Scientist: The target is a Rieske domain-containing protein from Anguilla anguilla.

Target sequence: MSAEDKAEAPSSASPPPSSYFIGKKDEIIEAGRVTKLVNNREVLVLHHDGVFHAMDMRCYHSGGILFYGDIEEFNGRLCIVCPWHKYKITLAEGEGLYQSVDPKEKPPKPRWRSKGVKQRIHRAIEVDDDIFVEFNDTPGPIESDVYQTESFRARARAKLEKPPVNTTKK

Starting nanobody, numbered sequentially along the chain: QVQLVEYGGGSVQAGGYLRLSCVASGSIFKFYYMGWYRQAPGKERELVASIIVFTLTYYADSVKGRFTISRDNAKNTVYLQMNSLKPEDTAVYYCAAVDYEELDLKYWGQGTQVTVSS

The predicted pose of the binder on its target:
């Protein structure tokens, strides 16, 4: 991973000019998570153990819906697990975690490894009772980026906008 | 097994309002997508409004500003608030849904009639 990792979120009385309103703090805490299309990007904002996290909503692998992903800890790192293929994405960094086994090691032992940053993590900013998101502008590509375009959303939407032929299930 | 049932149809005068609901019964259902569709006599079924996940909404141009889609996960229900109704909104309205793990429109309701008279 490059040295361009995200800086620690500042404490601020007002949001940065380039940030976007997501919702009320207490409403997001009560719901646990929300997703919103802001500035042409689908973001997921979730609250876990007193911390707000923000990231690209579509998983870097095939665009799966992280909104329904479980929060679990792997190798001491807190992750969201994509429901489609169970890819494990660290909340703080956006790294893809996986296990590998050296077939020559006896006995075989799974070891945790990282694919590096695959999911773009954004900064959630609390101002009074409001939550904002400041987009991570680290130069790309980061693999989740391909699923955050209007072109991808239009193709996904087009599949669902066509009504099916009437069936006996109807 | 999930079943969808539409409620709230009826007859109203132009300029009136109706609120449709689509109730999912059975197991806990995680909507990836829910769409309200309508079919007028002699016409093809068309998408009216849709919601992806919780808050990502789309509306047909003919209903923007007049219709609002929303969901209530605690009740397994998705709503279509229809304001400023016009005679051209007359149709059978259907809800349809996609499970969060699939992308095909697999679950459909039976439909509810909406009639708007001038």
């Amino acid at each position: 991973m490059s040295a361009e990792d995200k800086a620690e979120a500042p404490s601020s009385a007002s949001p940065p000019p380039s940030s976007y309103f997501i919702g009320k703090k207490d409403e997001i805490i009560e719901a646990g998570r929300v997703t919103k299309l802001v500035n042409n990007r689908e973001v997921l904002v979730l609250h876990h153990d007193g911390v707000f996290h923000a990231m690209d909503m579509r998983c870097y692998h095939s665009g799966g819906i992280l909104f329904y992903g479980d929060i679990e800890e792997f190798n001491g790192r807190l992750c969201i697990v994509c429901p489609w293929h169970k890819y494990k994405i660290t909340l703080a960094e956006g790294e893809g975690l996986y296990q590998s086994v050296d077939p020559k090691e006896k006995p075989p032992k799974p070891r945790w490894r990282s694919k590096g940053v695959k999911q773009r993590i954004h900064r959630a900013i609390e101002v009074d009772d409001d939550i904002f998101v400041e987009f991570n502008d680290t130069p790309g590509p980061i693999e989740s980026d391909v699923y955050q375009t209007e072109s991808f959303r239009a193709r996904a939407r087009a599949k669902l906008e066509k009504p099916p032929v009437n069936t006996t299930k109807k | 097994q999930v079943q969808l049932v539409e409620y709230g149809g009826g007859s109203v005068q132009a300029g009136g309002y109706l609120r449709l609901s689509c109730v999912a019964s059975g197991s806990i259902f995680k909507f990836y997508y829910m769409g309200w569709y309508r079919q007028a006599p002699g016409k093809e079924r068309e998408l009216v409004a849709s919601i992806i996940v919780f808050t990502l909404t789309y509306y047909a141009d003919s209903v923007k500003g007049r219709f609002t889609i929303s969901r209530d996960n605690a009740k397994n229900t998705v709503y279509l608030q229809m304001n400023s109704l016009k005679p051209e909104d007359t149709a059978v309205y259907y809800c349809a849904a996609v499970d969060y793990e699939e992308l095909d429109l697999k679950y459909w309701g039976q439909g509810t009639q909406v009639t708007v008279s001038s």

All structures and binding effects here are predictions from computer-built interfaces, not measurements.

In the binder, Tyr33 rests against target Leu160, and Ile52 grazes target Arg58. Is p.Tyr33Ile with p.Ile52Gly harmful or helpful to the complex?

Colleague: Harmful, by prediction, so the starting design remains the current lead. The variant has no reliable placement on the target. Shrinking both side chains may remove useful packing.

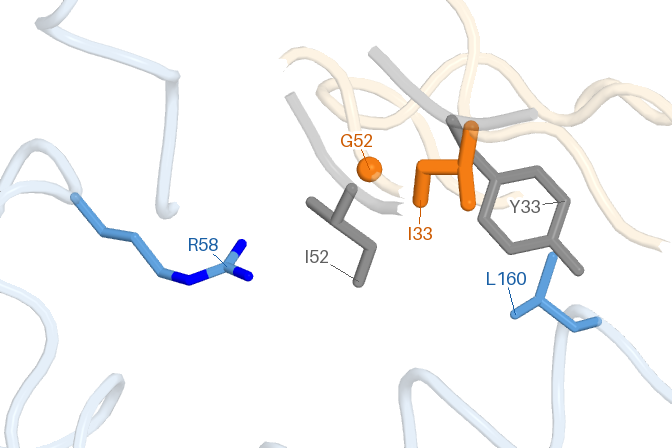
The replacements p.Tyr33Ile and p.Ile52Gly near target Arg58 and Leu160, with old side chains gray, new ones orange and target residues blue. Each close-up shows one of several predicted models, with close polar atoms joined by dashes; some don't hold up in repeat predictions, and the text doesn't count them.

Scientist: Binder Leu56 lies against target Leu37 and Glu42. How does p.Leu56Gly, with p.Tyr33Arg beside target Leu160, alter recognition?

Colleague: Predicted recognition worsens, and no convincing arrangement emerges. Glycine has no side chain and arginine brings charge toward a leucine, so both hydrophobic contacts could suffer.

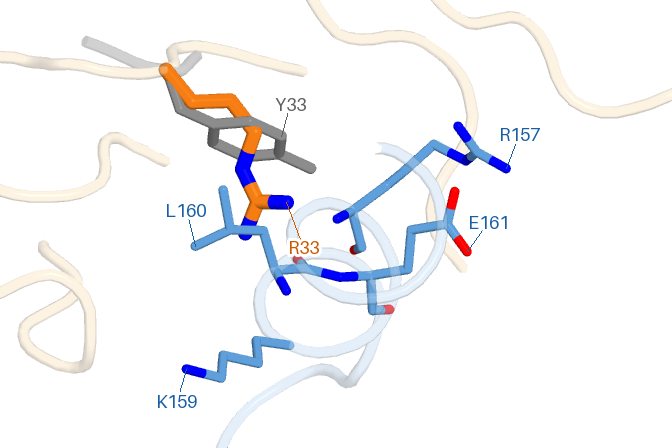
The replacement p.Tyr33Arg, overlaid on the earlier pose, with target Arg157, Lys159, Leu160 and Glu161.

Scientist: Binder Phe31 hydrogen-bonds through its backbone to target Tyr68, Val53 touches target Thr35 and Phe67, and Thr55 bonds to target Thr35's backbone. Any binding benefit from p.Phe31Glu, p.Val53Met and p.Thr55Asn?

Colleague: None. The set is a predicted liability, with uncertain contacts. Longer side chains may fit poorly where compact valine and threonine sit.

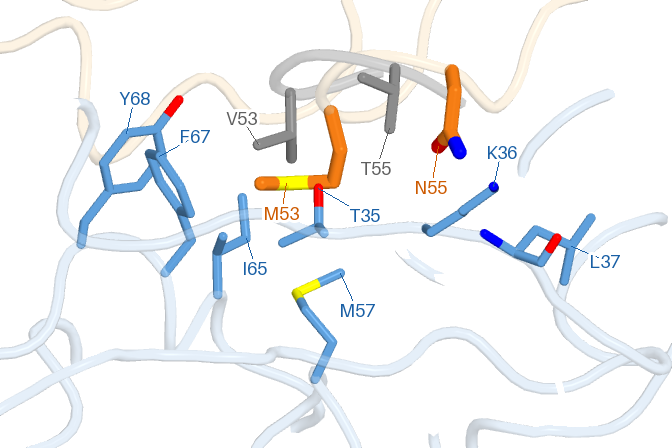
The replacements p.Val53Met and p.Thr55Asn near target Thr35, Met57 and Phe67.

Scientist: Binder Tyr32 hydrogen-bonds to target Arg58 and touches its Ile65, Glu101 skims target Pro83 and Trp84, and Leu105 meets target Leu160. Do p.Tyr32Arg, p.Glu101Pro and p.Leu105Ala help or harm?

Colleague: They harm the modelled complex and leave its geometry unresolved. Target Arg58 might repel the new arginine, and alanine offers less packing surface than leucine.

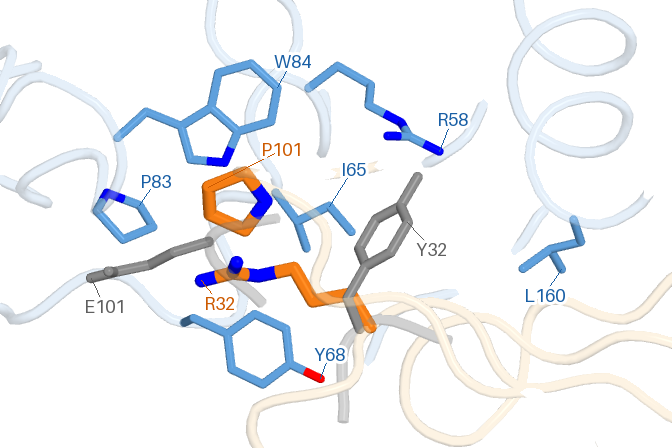
The replacements p.Tyr32Arg and p.Glu101Pro with target Arg58, Ile65, Pro83 and Trp84.

Scientist: How does recognition respond to p.Phe31Ile, at the backbone bond to target Tyr68, plus p.Leu56Lys, at the contact with target Leu37 and Glu42?

Colleague: It is predicted to worsen, with no dependable pose. Lysine could in principle pair with target Glu42, but burying its charge beside a leucine may cost more.

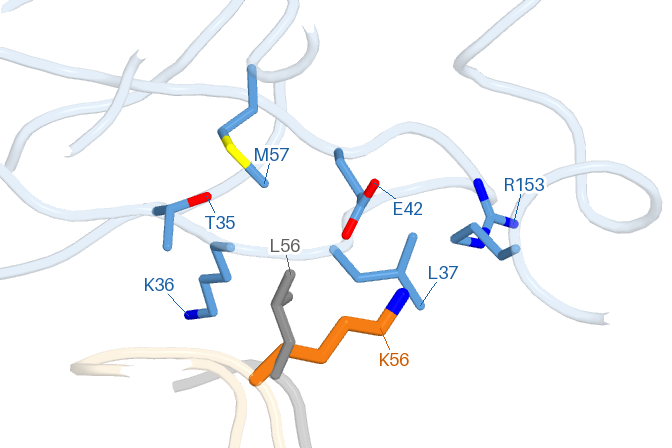
The replacement p.Leu56Lys, overlaid on the earlier pose, near target Leu37, Glu42 and Met57.

Scientist: Binder Tyr58 leans on target Arg157, while Tyr100 touches target Tyr68 and Pro83 and makes a backbone hydrogen bond to target Trp84. Any benefit from p.Tyr58Phe and p.Tyr100Ile, with p.Leu56Phe beside target Leu37 and Glu42?

Colleague: None. Expected binding is poorer, and the binder's position is unclear. Losing the ring at 100 may matter, though its effect cannot be separated from the others.

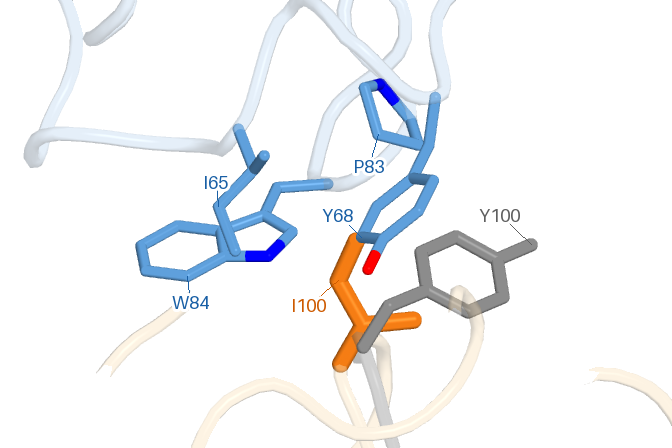
The replacement p.Tyr100Ile among target Ile65, Tyr68, Pro83 and Trp84.

Scientist: Binder Lys30 lies against target Tyr68. Is p.Lys30Trp, with p.Tyr58Glu at the contact with target Arg157, harmful or helpful?

Colleague: Harmful in the prediction, so the starting design still leads. There is no trustworthy pose to inspect, but tryptophan may be too bulky, or glutamate a poor substitute for a ring.

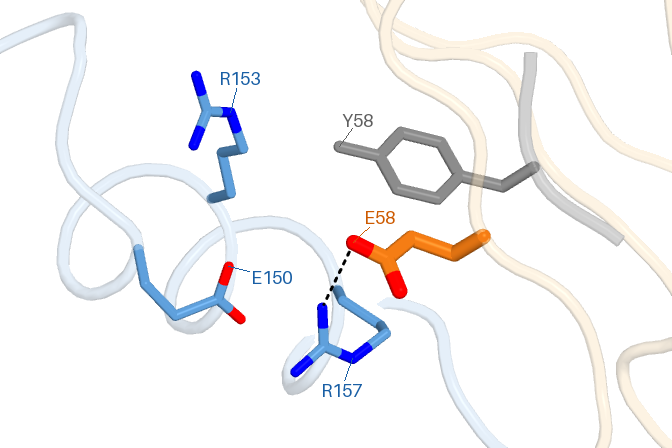
The replacement p.Tyr58Glu near target Glu150, Arg153 and Arg157.

Scientist: Binder Phe29 has no consistent target contact, and Leu103 rests on target Trp84. How do p.Phe29Ile and p.Leu103Pro alter recognition?

Colleague: Predicted recognition improves greatly, and this variant becomes the current lead. The binder shifts: its Ile29 backbone bonds to target Tyr68, its Tyr32 meets that same ring, and its Val98 reaches target Leu160. Binder Pro103 has no steady partner, Lys30 and Phe31 release target Tyr68, and Tyr32 loses its bond to target Arg58. Proline may stiffen the CDR3 loop favorably, but either replacement could drive the gain.

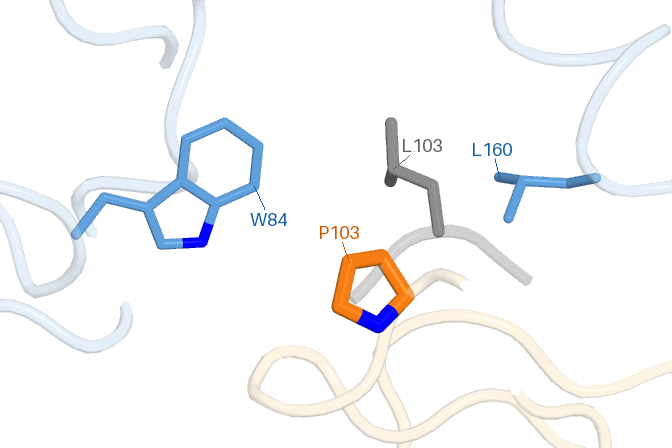
The replacement p.Leu103Pro with target Trp84 and Leu160.

Scientist: In this lead, Phe54 touches target Phe67, Thr55 bonds to target Thr35's backbone, and Tyr100 meets target Tyr68 and Pro83. Any benefit from p.Phe54Tyr, p.Thr55Gly and p.Tyr100Phe?

Colleague: None. They are a large predicted liability, with no credible pose. Glycine removes threonine's hydroxyl and may loosen the CDR2 loop, although both ring changes could contribute.

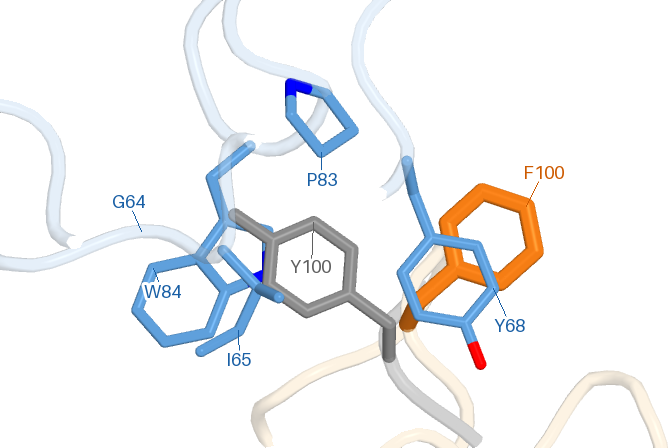
The replacement p.Tyr100Phe near target Tyr68, Pro83 and Trp84.

Scientist: Binder Tyr32 sits against target Ile65 and Tyr68, and Tyr58 against target Arg157. Are p.Tyr32Trp and p.Tyr58Asp helpful or harmful?

Colleague: Harmful, as computed. Yet binder Trp32 keeps both contacts and adds target Leu160, while Asp58 still touches target Arg157 and forms a salt bridge with it. These contacts don't explain the loss; perhaps stripping water from aspartate costs more than the bridge returns.

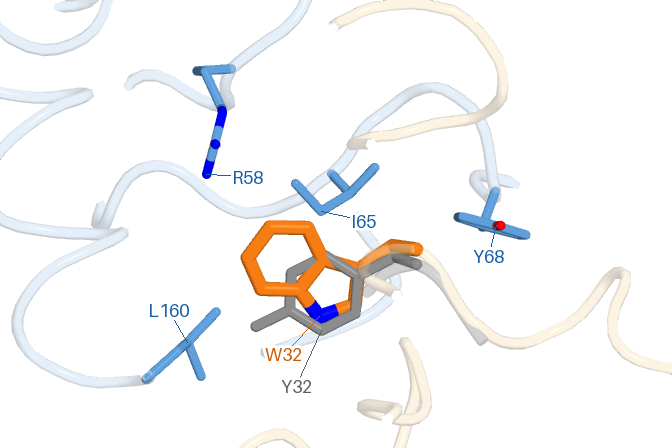
The replacement p.Tyr32Trp with target Arg58, Ile65, Tyr68 and Leu160.

Scientist: Binder Glu101 now lacks a steady partner, while Lys106 touches target Leu160 and hydrogen-bonds to the backbones of target Leu160 and Lys162. What do p.Glu101Arg and p.Lys106Leu do to recognition?

Colleague: It improves in the model, making this the current lead. Binder Arg101 finds no lasting contact, and Leu106 loses the hydrogen bonds and only brushes target Leu160. The contacts leave the gain unexplained, though altered charge distribution or loop shape could contribute.

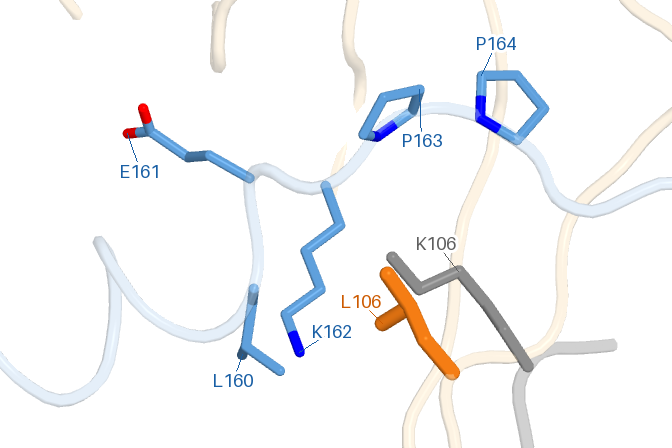
The replacement p.Lys106Leu beside the target stretch from Leu160 to Pro164.

Scientist: In that lead, Pro103 rests on target Trp84, Tyr32 meets target Ile65 and Tyr68, and Leu106 brushes target Leu160. Any benefit from p.Tyr32Phe, p.Pro103Leu and p.Leu106Ala?

Colleague: None; predicted binding suffers. Binder Phe32 and Leu103 preserve the packing, and Phe32 adds a backbone bond to target Tyr68. Binder Ala106 grazes target Pro164, and Tyr37 gains target Pro163. With little lost at the interface, giving up proline's rigidity is one possible cause.

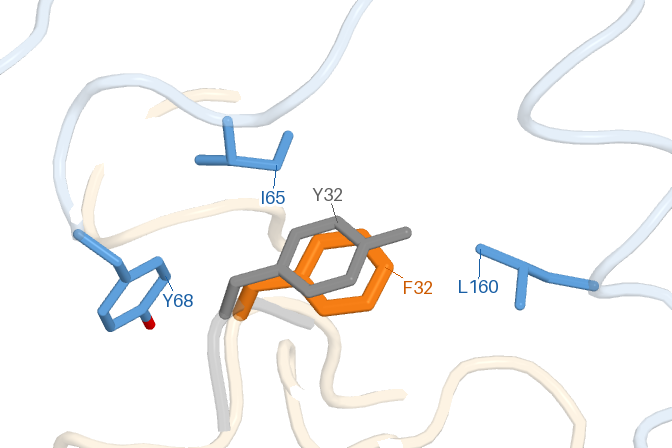
The replacement p.Tyr32Phe near target Ile65, Tyr68 and Leu160.

Scientist: Binder Leu56 now spans target Thr35, Lys36, Leu37 and Glu42. Binder Tyr58 meets target Arg157, and Tyr100 engages target Tyr68, Pro83 and Trp84. Do p.Leu56Phe, p.Tyr58Phe and p.Tyr100Trp harm or help?

Colleague: They are predicted to harm. Binder Phe58 and Trp100 keep their partners, but Phe56 retains only target Leu37 and Glu42. Binder Val53 trades target Phe67 for Met57 and Ile65, Ile52 gains target Arg157, and Pro103 leaves target Trp84. The larger rings may push their neighbors into a poorer fit.

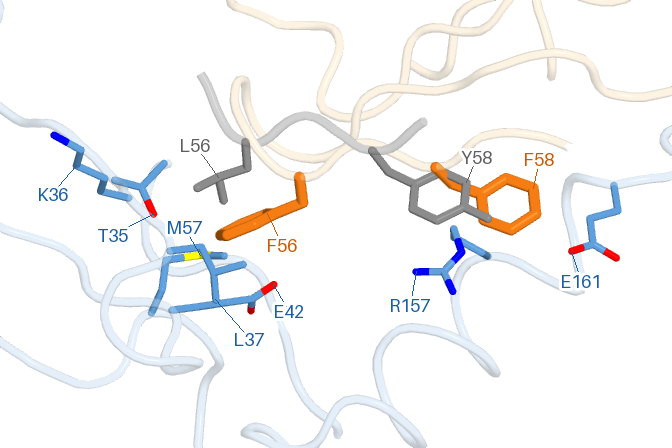
The replacements p.Leu56Phe and p.Tyr58Phe with target Leu37, Glu42 and Arg157.

Scientist: Binder Ile29 bonds through its backbone to target Tyr68, and Leu56 and Tyr58 have the contacts I just described. How do p.Ile29Ser, p.Leu56Ile and p.Tyr58Phe alter recognition?

Colleague: Modelled recognition improves, and this becomes the current lead. Binder Ile56 exchanges target Thr35 for Met57, Phe58 stays on target Arg157, and Ser29 has no stable contact. Binder Lys30, Ile52 and Thr55 gain contacts with target Tyr68, Met57 and Thr35 respectively, the last a hydrogen bond. Binder Tyr32 leaves target Tyr68, and Val53 leaves target Thr35. Isoleucine's branching may suit this patch, but the credit belongs to the set.

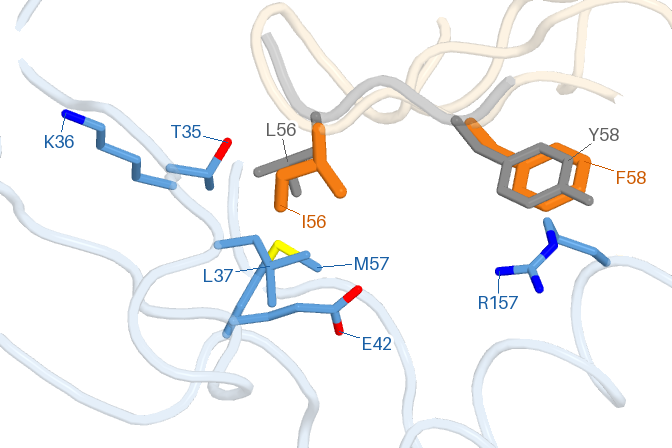
The replacements p.Leu56Ile and p.Tyr58Phe with target Lys36, Leu37, Glu42, Met57 and Arg157.

Scientist: Binder Ile52 and Ile56 now share target Met57, with Ile56 also on target Lys36, Leu37 and Glu42, while Arg101 skims target Pro83. Any benefit from p.Ile52Gln, p.Ile56Gln and p.Arg101Met?

Colleague: None. Predicted binding is far worse, and the variant cannot be placed reliably. Polar amides probably suit the hydrophobic surface of target Leu37 and Met57 poorly.

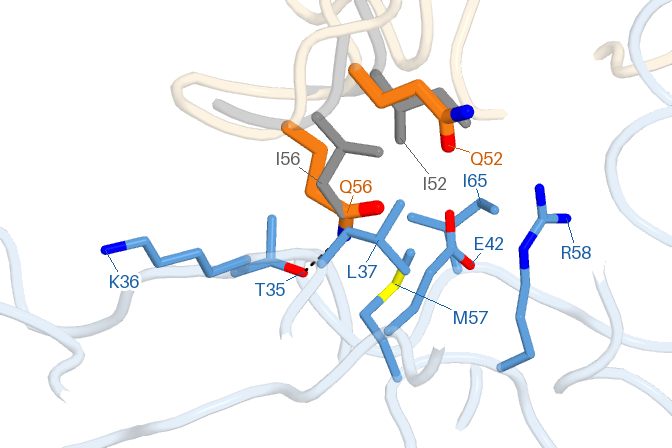
The replacements p.Ile56Gln and p.Ile52Gln near target Leu37, Glu42 and Met57.

Scientist: Binder Phe54 lies against target Phe67, and Phe58 against target Arg157. Are p.Phe54Tyr and p.Phe58Tyr harmful or helpful?

Colleague: Harmful, by prediction. Both rings keep their partners, and binder Tyr54 adds a hydrogen bond to target Tyr68, but binder Tyr37 loses target Glu161. The added hydroxyls may not repay the cost of leaving water.

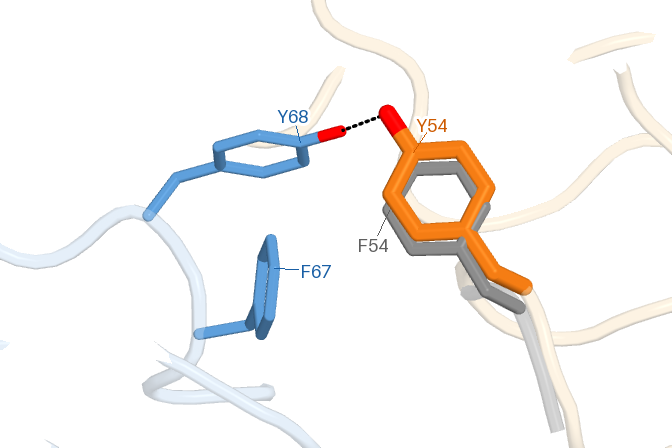
The replacement p.Phe54Tyr with target Phe67 and Tyr68.

Scientist: Which design is best overall?

Colleague: The one carrying p.Phe29Ser, p.Leu56Ile, p.Tyr58Phe, p.Glu101Arg, p.Leu103Pro and p.Lys106Leu relative to the start. Its predicted binding is far better, and its interface is modelled with confidence.

Final sequence: QVQLVEYGGGSVQAGGYLRLSCVASGSISKFYYMGWYRQAPGKERELVASIIVFTITFYADSVKGRFTISRDNAKNTVYLQMNSLKPEDTAVYYCAAVDYREPDLLYWGQGTQVTVSS

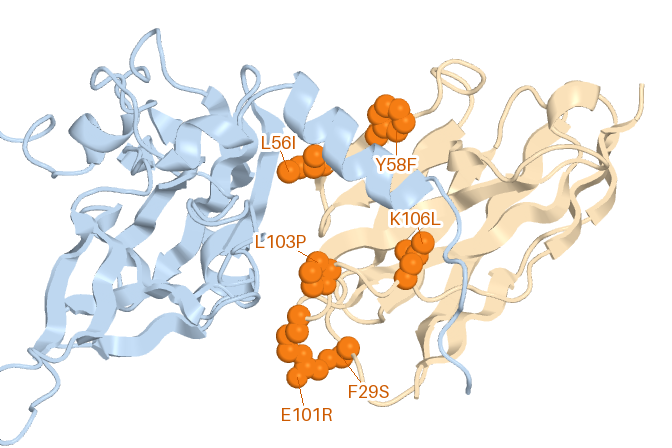
The whole final complex, with the target pale blue, the binder pale orange and side chains that differ from the start as orange spheres.

Scientist: What does this target want from a binder?

Colleague: The predictions favor closely fitted hydrophobic packing. In CDR2, that means isoleucines at 52 and 56 around target Met57, Val53 and Phe54 on target Phe67, and Phe58 along target Arg157, with Thr55 hydrogen-bonding to target Thr35.

In CDR3, they favor Tyr100 against target Tyr68 and Pro83, its backbone bonded to target Trp84, with Pro103 on that tryptophan. In CDR1, Lys30 meets target Tyr68, and Tyr32 covers target Ile65 and Trp84. Binder Tyr33, Tyr37 and Val98 surround target Leu160, while framework Leu47 and Trp108 extend the contact to target Glu161, Pro163 and Pro164.

The predictions disfavor variants with glycine in CDR2, polar or aromatic side chains at binder position 56, acids at 58, or tyrosine at 54, and an extra hydrogen bond or salt bridge is no assurance of a gain. Because every variant combines replacements, these preferences for single positions remain inferences.